Substitutions in a minibinder against a Mycobacteroides C40 family peptidase

A leucine on one of the target's strands marked the site, forming a nonpolar patch with nearby isoleucines, beside a helix and several loops. The target was a C40 family peptidase from Mycobacteroides, and the binder was a helical protein of 79 residues. All structures and binding outcomes were computed, and none was measured.

Target sequence: MRQGDCADLVRGAIWEAVGVDVGPNTDAIAQSPVLEKIIGGIESAQIPQFAQPGDILIFGGTPSTSRAHTRAGTTDRYLVGTEHTGIYIGGGMMLNTPAPGAQVRTDNAAAAGRTTEILRIKP

Starting binder: MPHYRTLLVIIKLVGREFARLYVARHPDSDDGFDREGRRYFEENQAQMGLPLDPSYWAAFAQAARAALRYYMEEARRAR

Folding the sequences together gives this model.
């Protein structure tokens, strides 16, 4: 999954919704100052516990290539190596583009088997 | 306000996906489109916990109908 294609969906949706540019790729979105981190470094199966529809999901790579880290001196967890993003729509499901050139579709985010961060547009 | 507008954008995207799925199953006819679209919308409304504001249905339906025309034309060209 190329970083830019899935990010284009999220970038476009947030721009249309609120006129804010969250960034051109998953790393930029994950660090965007207009987004509040709800939680980081969770397993994707935990997404329904913390996410609300409209939240931005950031996924690391496969479990062997991504790791959640704790920022030194804090309880703040974050991902190293963001690889995919989508928009949560409830029920464990998300909107995403699964591959370059693919159409937007819904997929089971909670079954992704990846380390996840959940972000929300600041009020 | 940001939450409301974001949900509107999301439900428009869901409407476009519905149209894609519908044409994949029914490339030659749109006779059931509105009926199945209402059902699909209601399922997603429940899943998302959307308020009962009628603007969500309006956004879904407009986006779905626009996408239907696109996907039906695409399917016709592929024959």
């Amino acid at each position: 999954m190329r970083q830019g294609d899935c990010a284009d969906l999220v970038r476009g949706a947030i721009w249309e919704a609120v006129g804010v540019d969250v960034g051109p790729n998953t790393d930029a979105i994950a660090q965007s100052p207009v987004l509040e981190k709800i939680i980081g470094g969770i397993e994707s199966a935990q997404i329904p516990q913390f996410a609300q529809p409209g939240d931005i999901l950031i996924f690391g790579g496969t479990p062997s290539t991504s790791r959640a880290h704790t920022r030194a001196g804090t309880t703040d967890r974050y991902l190293v190596g963001t690889e995919h993003t989508g928009i949560y729509i409830g029920g464990g499901m998300m909107l995403n583009t699964p591959a370059p050139g693919a159409q937007v579709r819904t997929d089971n985010a909670a079954a992704a088997g990846r380390t996840t961060e959940i972000l929300r547009i600041k009020p | 306000m940001p939450h409301y507008r974001t949900l509107l954008v999301i439900i428009k995207l869901v409407g476009r996906e519905f149209a894609r799925l519908y044409v994949a199953r029914h490339p030659d006819s749109d006779d059931g489109f509105d009926r199945e679209g209402r059902r699909y919308f209601e399922e997603n409304q429940a899943q998302m916990g959307l308020p009962l504001d009628p603007s969500y249905w309006a956004a879904f339906a407009q986006a779905a109908r626009a996408a239907l025309r696109y996907y039906m034309e695409e399917a016709r060209r592929a024959r």

The binder's first helix lay across that leucine, Leu95, while its second met the target around Pro53 and Gly90. Each step modified the best design so far, called the reference.

Step 1 made V9I in the first helix, where Val9 rested against Ala13, Glu16 and Ala17 of the target's helix. Judged against the reference, it conferred diminished predicted binding and was dropped. The variant could not be placed reliably, so crowding by the extra methyl group was only a possibility.

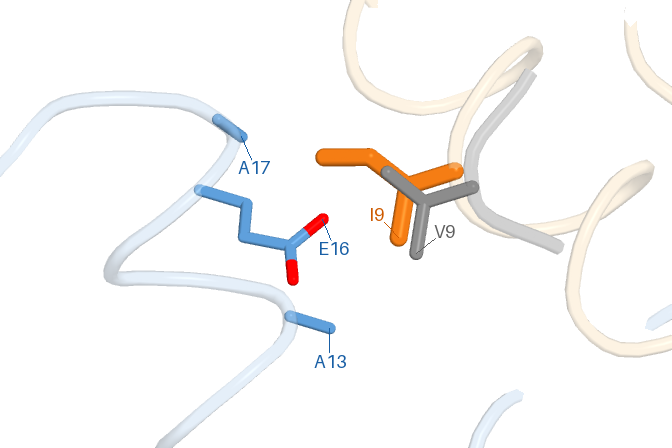
V9I beside target Ala13, Glu16 and Ala17, with the old side chain gray, the new one orange and target residues blue. These views use one predicted model apiece and draw its polar contacts as dashes; some don't hold up in repeat predictions, and the text doesn't count them.

Step 2 made I10R at the next position, where Ile10 touched the target's strand residues Gly54 and Ile87. With this substitution, binding was expected to weaken greatly, and Ile10 stayed. No dependable pose emerged, but burying a long, charged side chain against a nonpolar surface was probably costly.

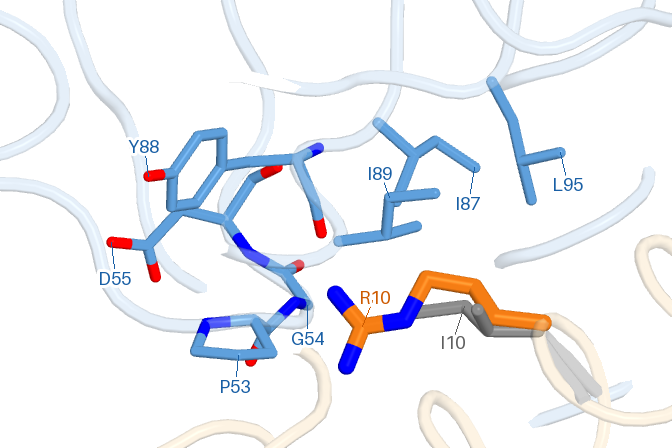
I10R laid onto the earlier design's pose, near target Gly54, Ile87, Ile89 and Leu95.

Step 3 tried E17H farther along the first helix. Glu17 lay against target Arg105 and Thr106, hydrogen bonding to the threonine's backbone and side chain. The variant's modelled hold was weaker, and it was set aside. Its placement was uncertain, though histidine plausibly lacked the reach and negative charge that suited this polar spot.

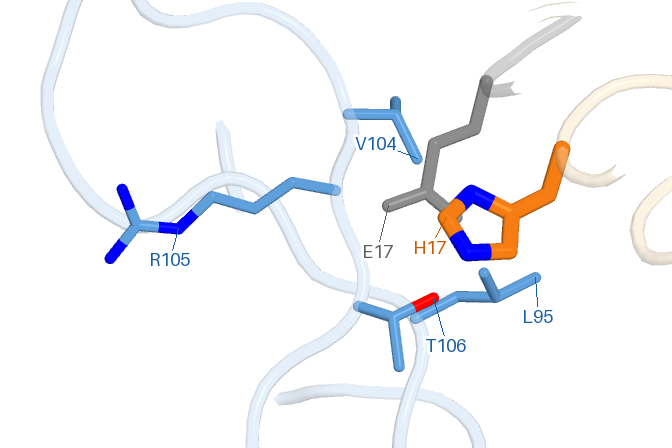
E17H with target Leu95, Val104, Arg105 and Thr106.

Step 4 combined V9K with Q47N. Val9 faced the target's helix, while Gln47, on the binder's second helix, touched target Gly90 and Gly91 and hydrogen bonded to the backbone of Ile89 and Gly90. The pair reduced predicted binding relative to the reference and was not kept. Without a trustworthy pose or separate variants, neither substitution could be blamed.

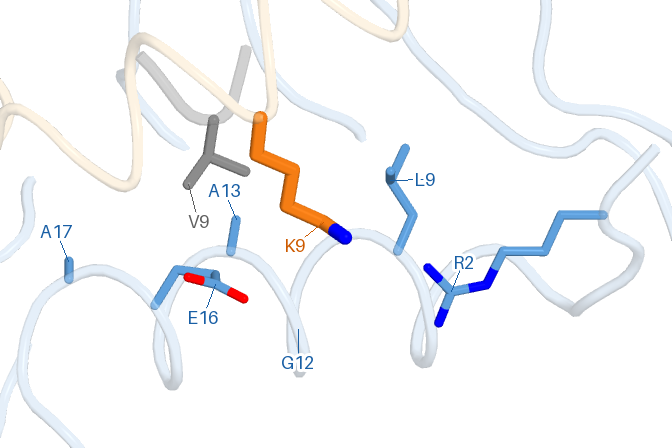
V9K near target Leu9, Gly12, Ala13, Glu16 and Ala17.

Step 5 introduced V14W where the first helix's Val14 met target Leu95. Association with the target was expected to weaken sharply, so the reference stood. The new contacts could not be established, but the indole ring may have been too bulky for the space over the strand.

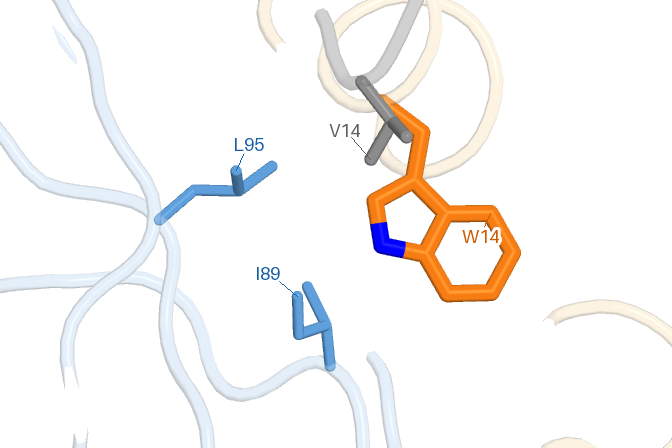
V14W with target Ile89 and Leu95.

Step 6 made V9A, trimming the valine that touched target Ala13, Glu16 and Ala17. In this variant the computed hold was weaker, and valine remained. No reliable pose was available, although alanine presumably covered less of the target's helix.

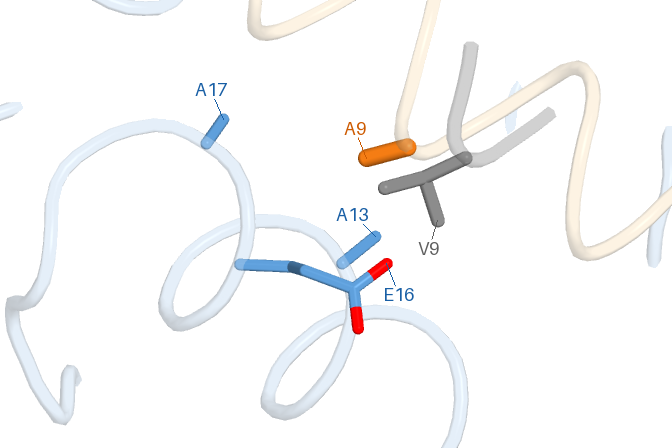
V9A beside target Ala13, Glu16 and Ala17.

Step 7 made V14L, again replacing the valine against target Leu95. Judged against the reference, it conferred improved predicted binding and was carried forward. Leu14 only grazed target Ile89, Leu95 and Thr106, so the contacts did not clearly explain the gain. Leucine may have offered more nonpolar reach without the bulk of tryptophan.

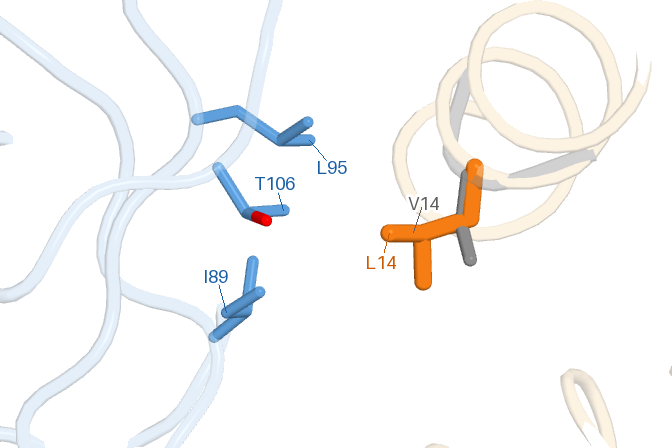
V14L with target Ile89, Leu95 and Thr106.

Step 8 made T6M early in the first helix, where Thr6 touched target Gly54. With it applied, binding was expected to strengthen greatly, and the variant became the reference. Met6 retained Gly54 and reached target Ala13, Ala17, Ile87 and Ile121, suggesting that its flexible, nonpolar chain filled space between helix and strands. Elsewhere, binder Pro2 met target Ile121, binder Leu14 settled against Leu95, and binder Arg20 gained a hydrogen bond to the backbone of Val104.

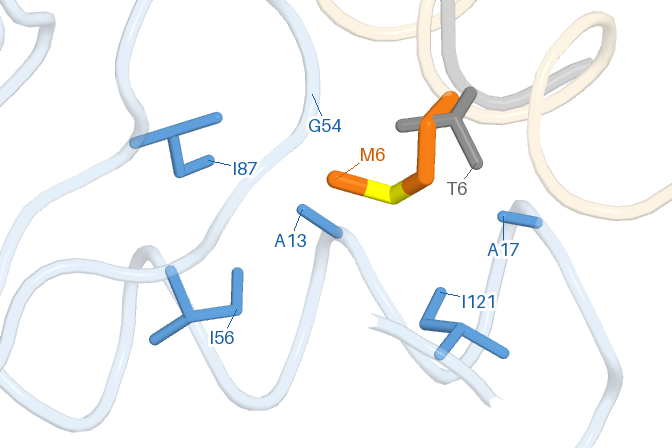
T6M among target Ala13, Ala17, Gly54, Ile56, Ile87 and Ile121.

Step 9 placed S55E in the third helix, where Ser55 had no lasting contact with the target. The modelled hold was essentially unchanged, and serine was retained. Glu55 made no persistent contact either, which probably explained why the added charge mattered little.

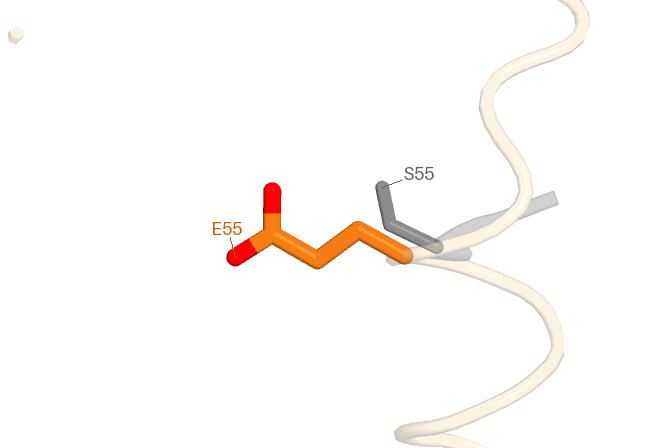
S55E, with no target residue close enough to be drawn.

Step 10 paired V9H with I11N in the first helix. Val9 lay against target Ala13, Glu16 and Ala17, whereas Ile11 had no regular partner on the target. Together they improved predicted binding over the reference, and both were adopted. His9 touched Ala13 and Glu16, and Asn11 stayed off the interface. Binder Tyr71 gained a hydrogen bond to target Gln103, while binder Met6 lost contact with Ile87 and Ile121, and Pro2 with Ile121. The binder may have shifted slightly, but neither substitution could be credited alone.

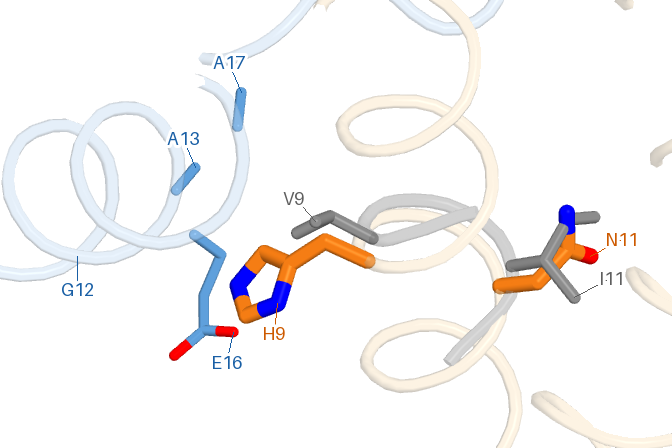
V9H and I11N, with target Gly12, Ala13, Glu16 and Ala17.

Step 11 made R5F near the start of the first helix, where Arg5 leaned on target Ala17 and hydrogen bonded to its backbone. Binding was expected to persist about unchanged, and the reference stayed. Phe5 kept the Ala17 contact without the hydrogen bond, suggesting that the bond added little or that the ring compensated.

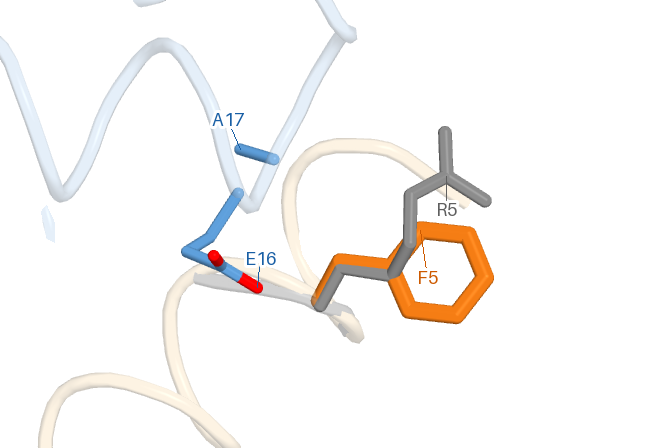
R5F beside target Glu16 and Ala17.

Step 12 tried L14W, enlarging the binder leucine that now rested on target Leu95. The variant's computed hold was far weaker, and leucine was kept. Trp14 touched both Ile89 and Leu95, but binder Gln47 lost its contact with target Met93. As in step 5, the ring was probably too large, and here it may have disturbed the seating of the second helix.

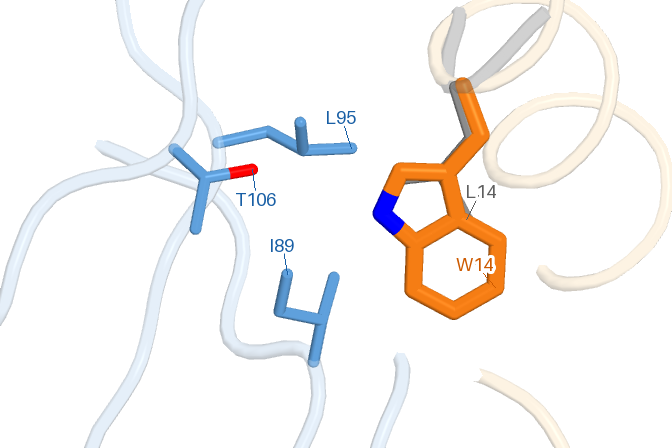
L14W with target Ile89, Leu95 and Thr106.

Step 13 made R5V, replacing the arginine that touched and hydrogen bonded to target Ala17. Against the reference, it conferred no appreciable change in predicted binding and was not adopted. Val5 still touched Ala17. Since both a small and a large nonpolar residue served here, the arginine's hydrogen bond appeared dispensable.

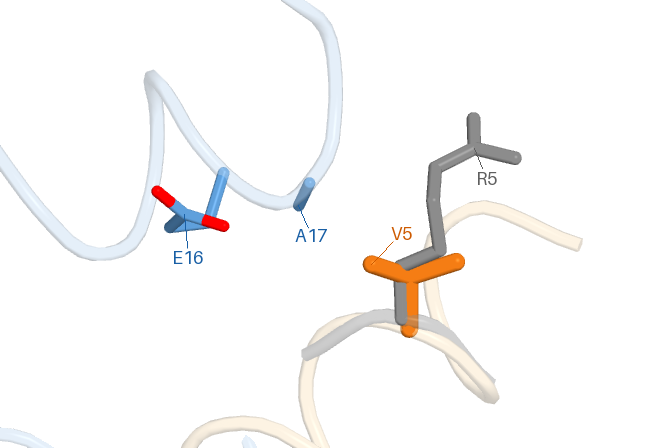
R5V beside target Glu16 and Ala17.

Step 14 made M48N in the second helix, where Met48 sat against target Pro53 and Ile89. With this substitution, binding was expected to weaken greatly, so methionine stayed. Asn48 touched Pro53 and Gly90 and hydrogen bonded to the backbone of Ile89. However, binder Gln47 lost its bonds to the Ile89 and Gly90 backbone, and binder Arg20 its bond to Val104. The short amide seemingly gave up nonpolar packing while competing with its neighbor for the same stretch of backbone.

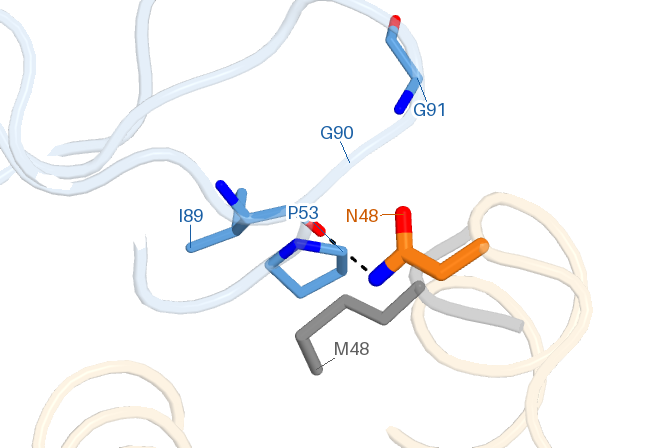
M48N with target Pro53, Ile89, Gly90 and Gly91.

Step 15 made I10V, shortening the isoleucine that by then lay on target Ile87 and Ile89. The modelled hold was about the same, and Ile10 was retained. Val10 only brushed Ile87, Ile89 and Leu95, while binder Met6 regained target Ile121. Read alongside I10R, this suggested that nonpolar character mattered more here than an exact fit.

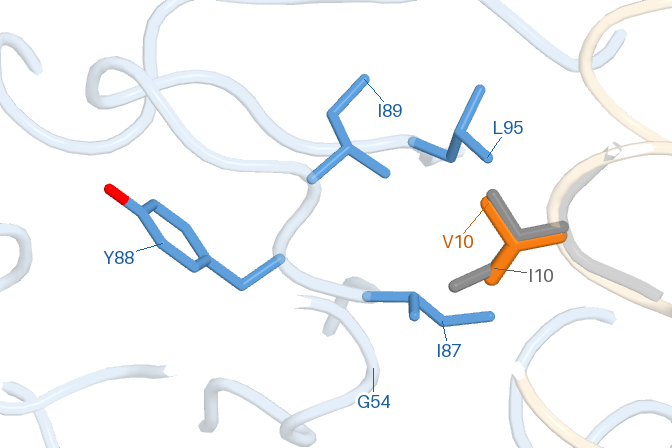
I10V near target Gly54, Ile87, Tyr88, Ile89 and Leu95.

Step 16 combined L13Y and R20K in the first helix. Leu13 touched target Leu9 and Leu95, and Arg20 lay against target Gln103 and hydrogen bonded to the Val104 backbone. The pair conferred greatly diminished predicted binding and was discarded. Tyr13 kept both leucine contacts and added Val104, while Lys20 hydrogen bonded to Gln103 in place of Val104. Binder Met6 regained Ile87, but binder Leu14 lost Leu95. Crowding by tyrosine or the missing backbone bond could have been responsible, and the step did not separate them.

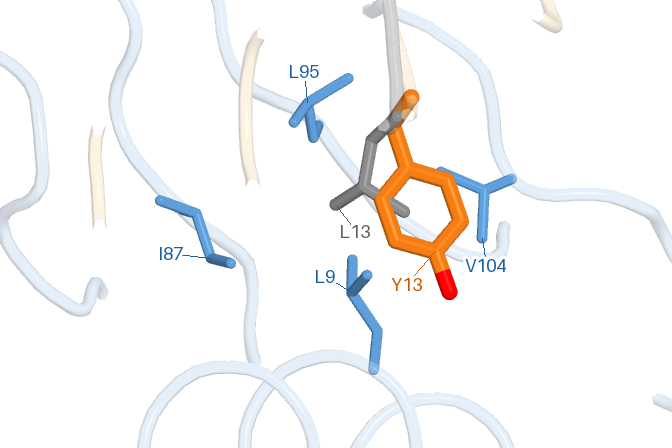
L13Y among target Leu9, Ile87, Leu95 and Val104.

The best design overall was the reference from step 10, carrying T6M, V9H, I11N and V14L. It was predicted to bind far better than the start, and its interface was modelled with confidence.

Final binder: MPHYRMLLHINKLLGREFARLYVARHPDSDDGFDREGRRYFEENQAQMGLPLDPSYWAAFAQAARAALRYYMEEARRAR

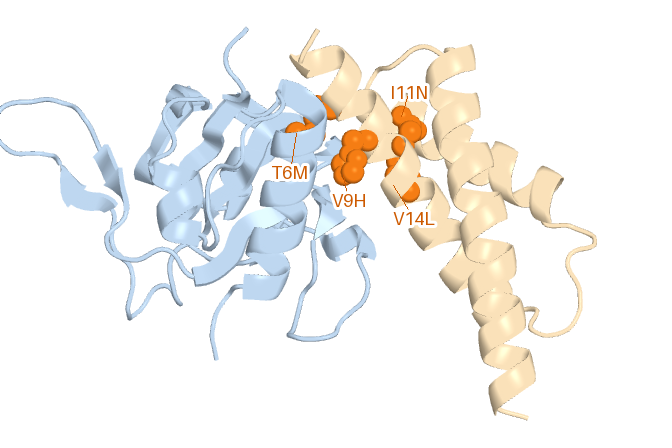
The whole final complex, with the target pale blue, the binder pale orange and side chains that differ from the start as orange spheres.

The predictions favored a nonpolar face on the binder's first helix, laid over target Ile87, Ile89 and Leu95 and extending to the target's helix. Methionine at position 6 gave the largest gain, leucine was preferred at 14, and isoleucine or valine served at 10. On the second helix, they favored methionine at 48, against target Pro53 and Ile89. Around this core, binder Glu17, Arg20, Gln47 and Tyr71 supplied hydrogen bonds, often to target backbone, although only Glu17 among them was varied alone. Binder Leu13 also sat in the core and was tested only in a pair.

Binder positions 5 and 55 tolerated the substitutions tried. Position 9 was less clear, since isoleucine and alanine fell below valine in the starting design, while histidine was favored together with Asn11 in a later one. The predictions argued against arginine at 10, tryptophan at 14, histidine at 17 and asparagine at 48, as well as V9K with Q47N and L13Y with R20K.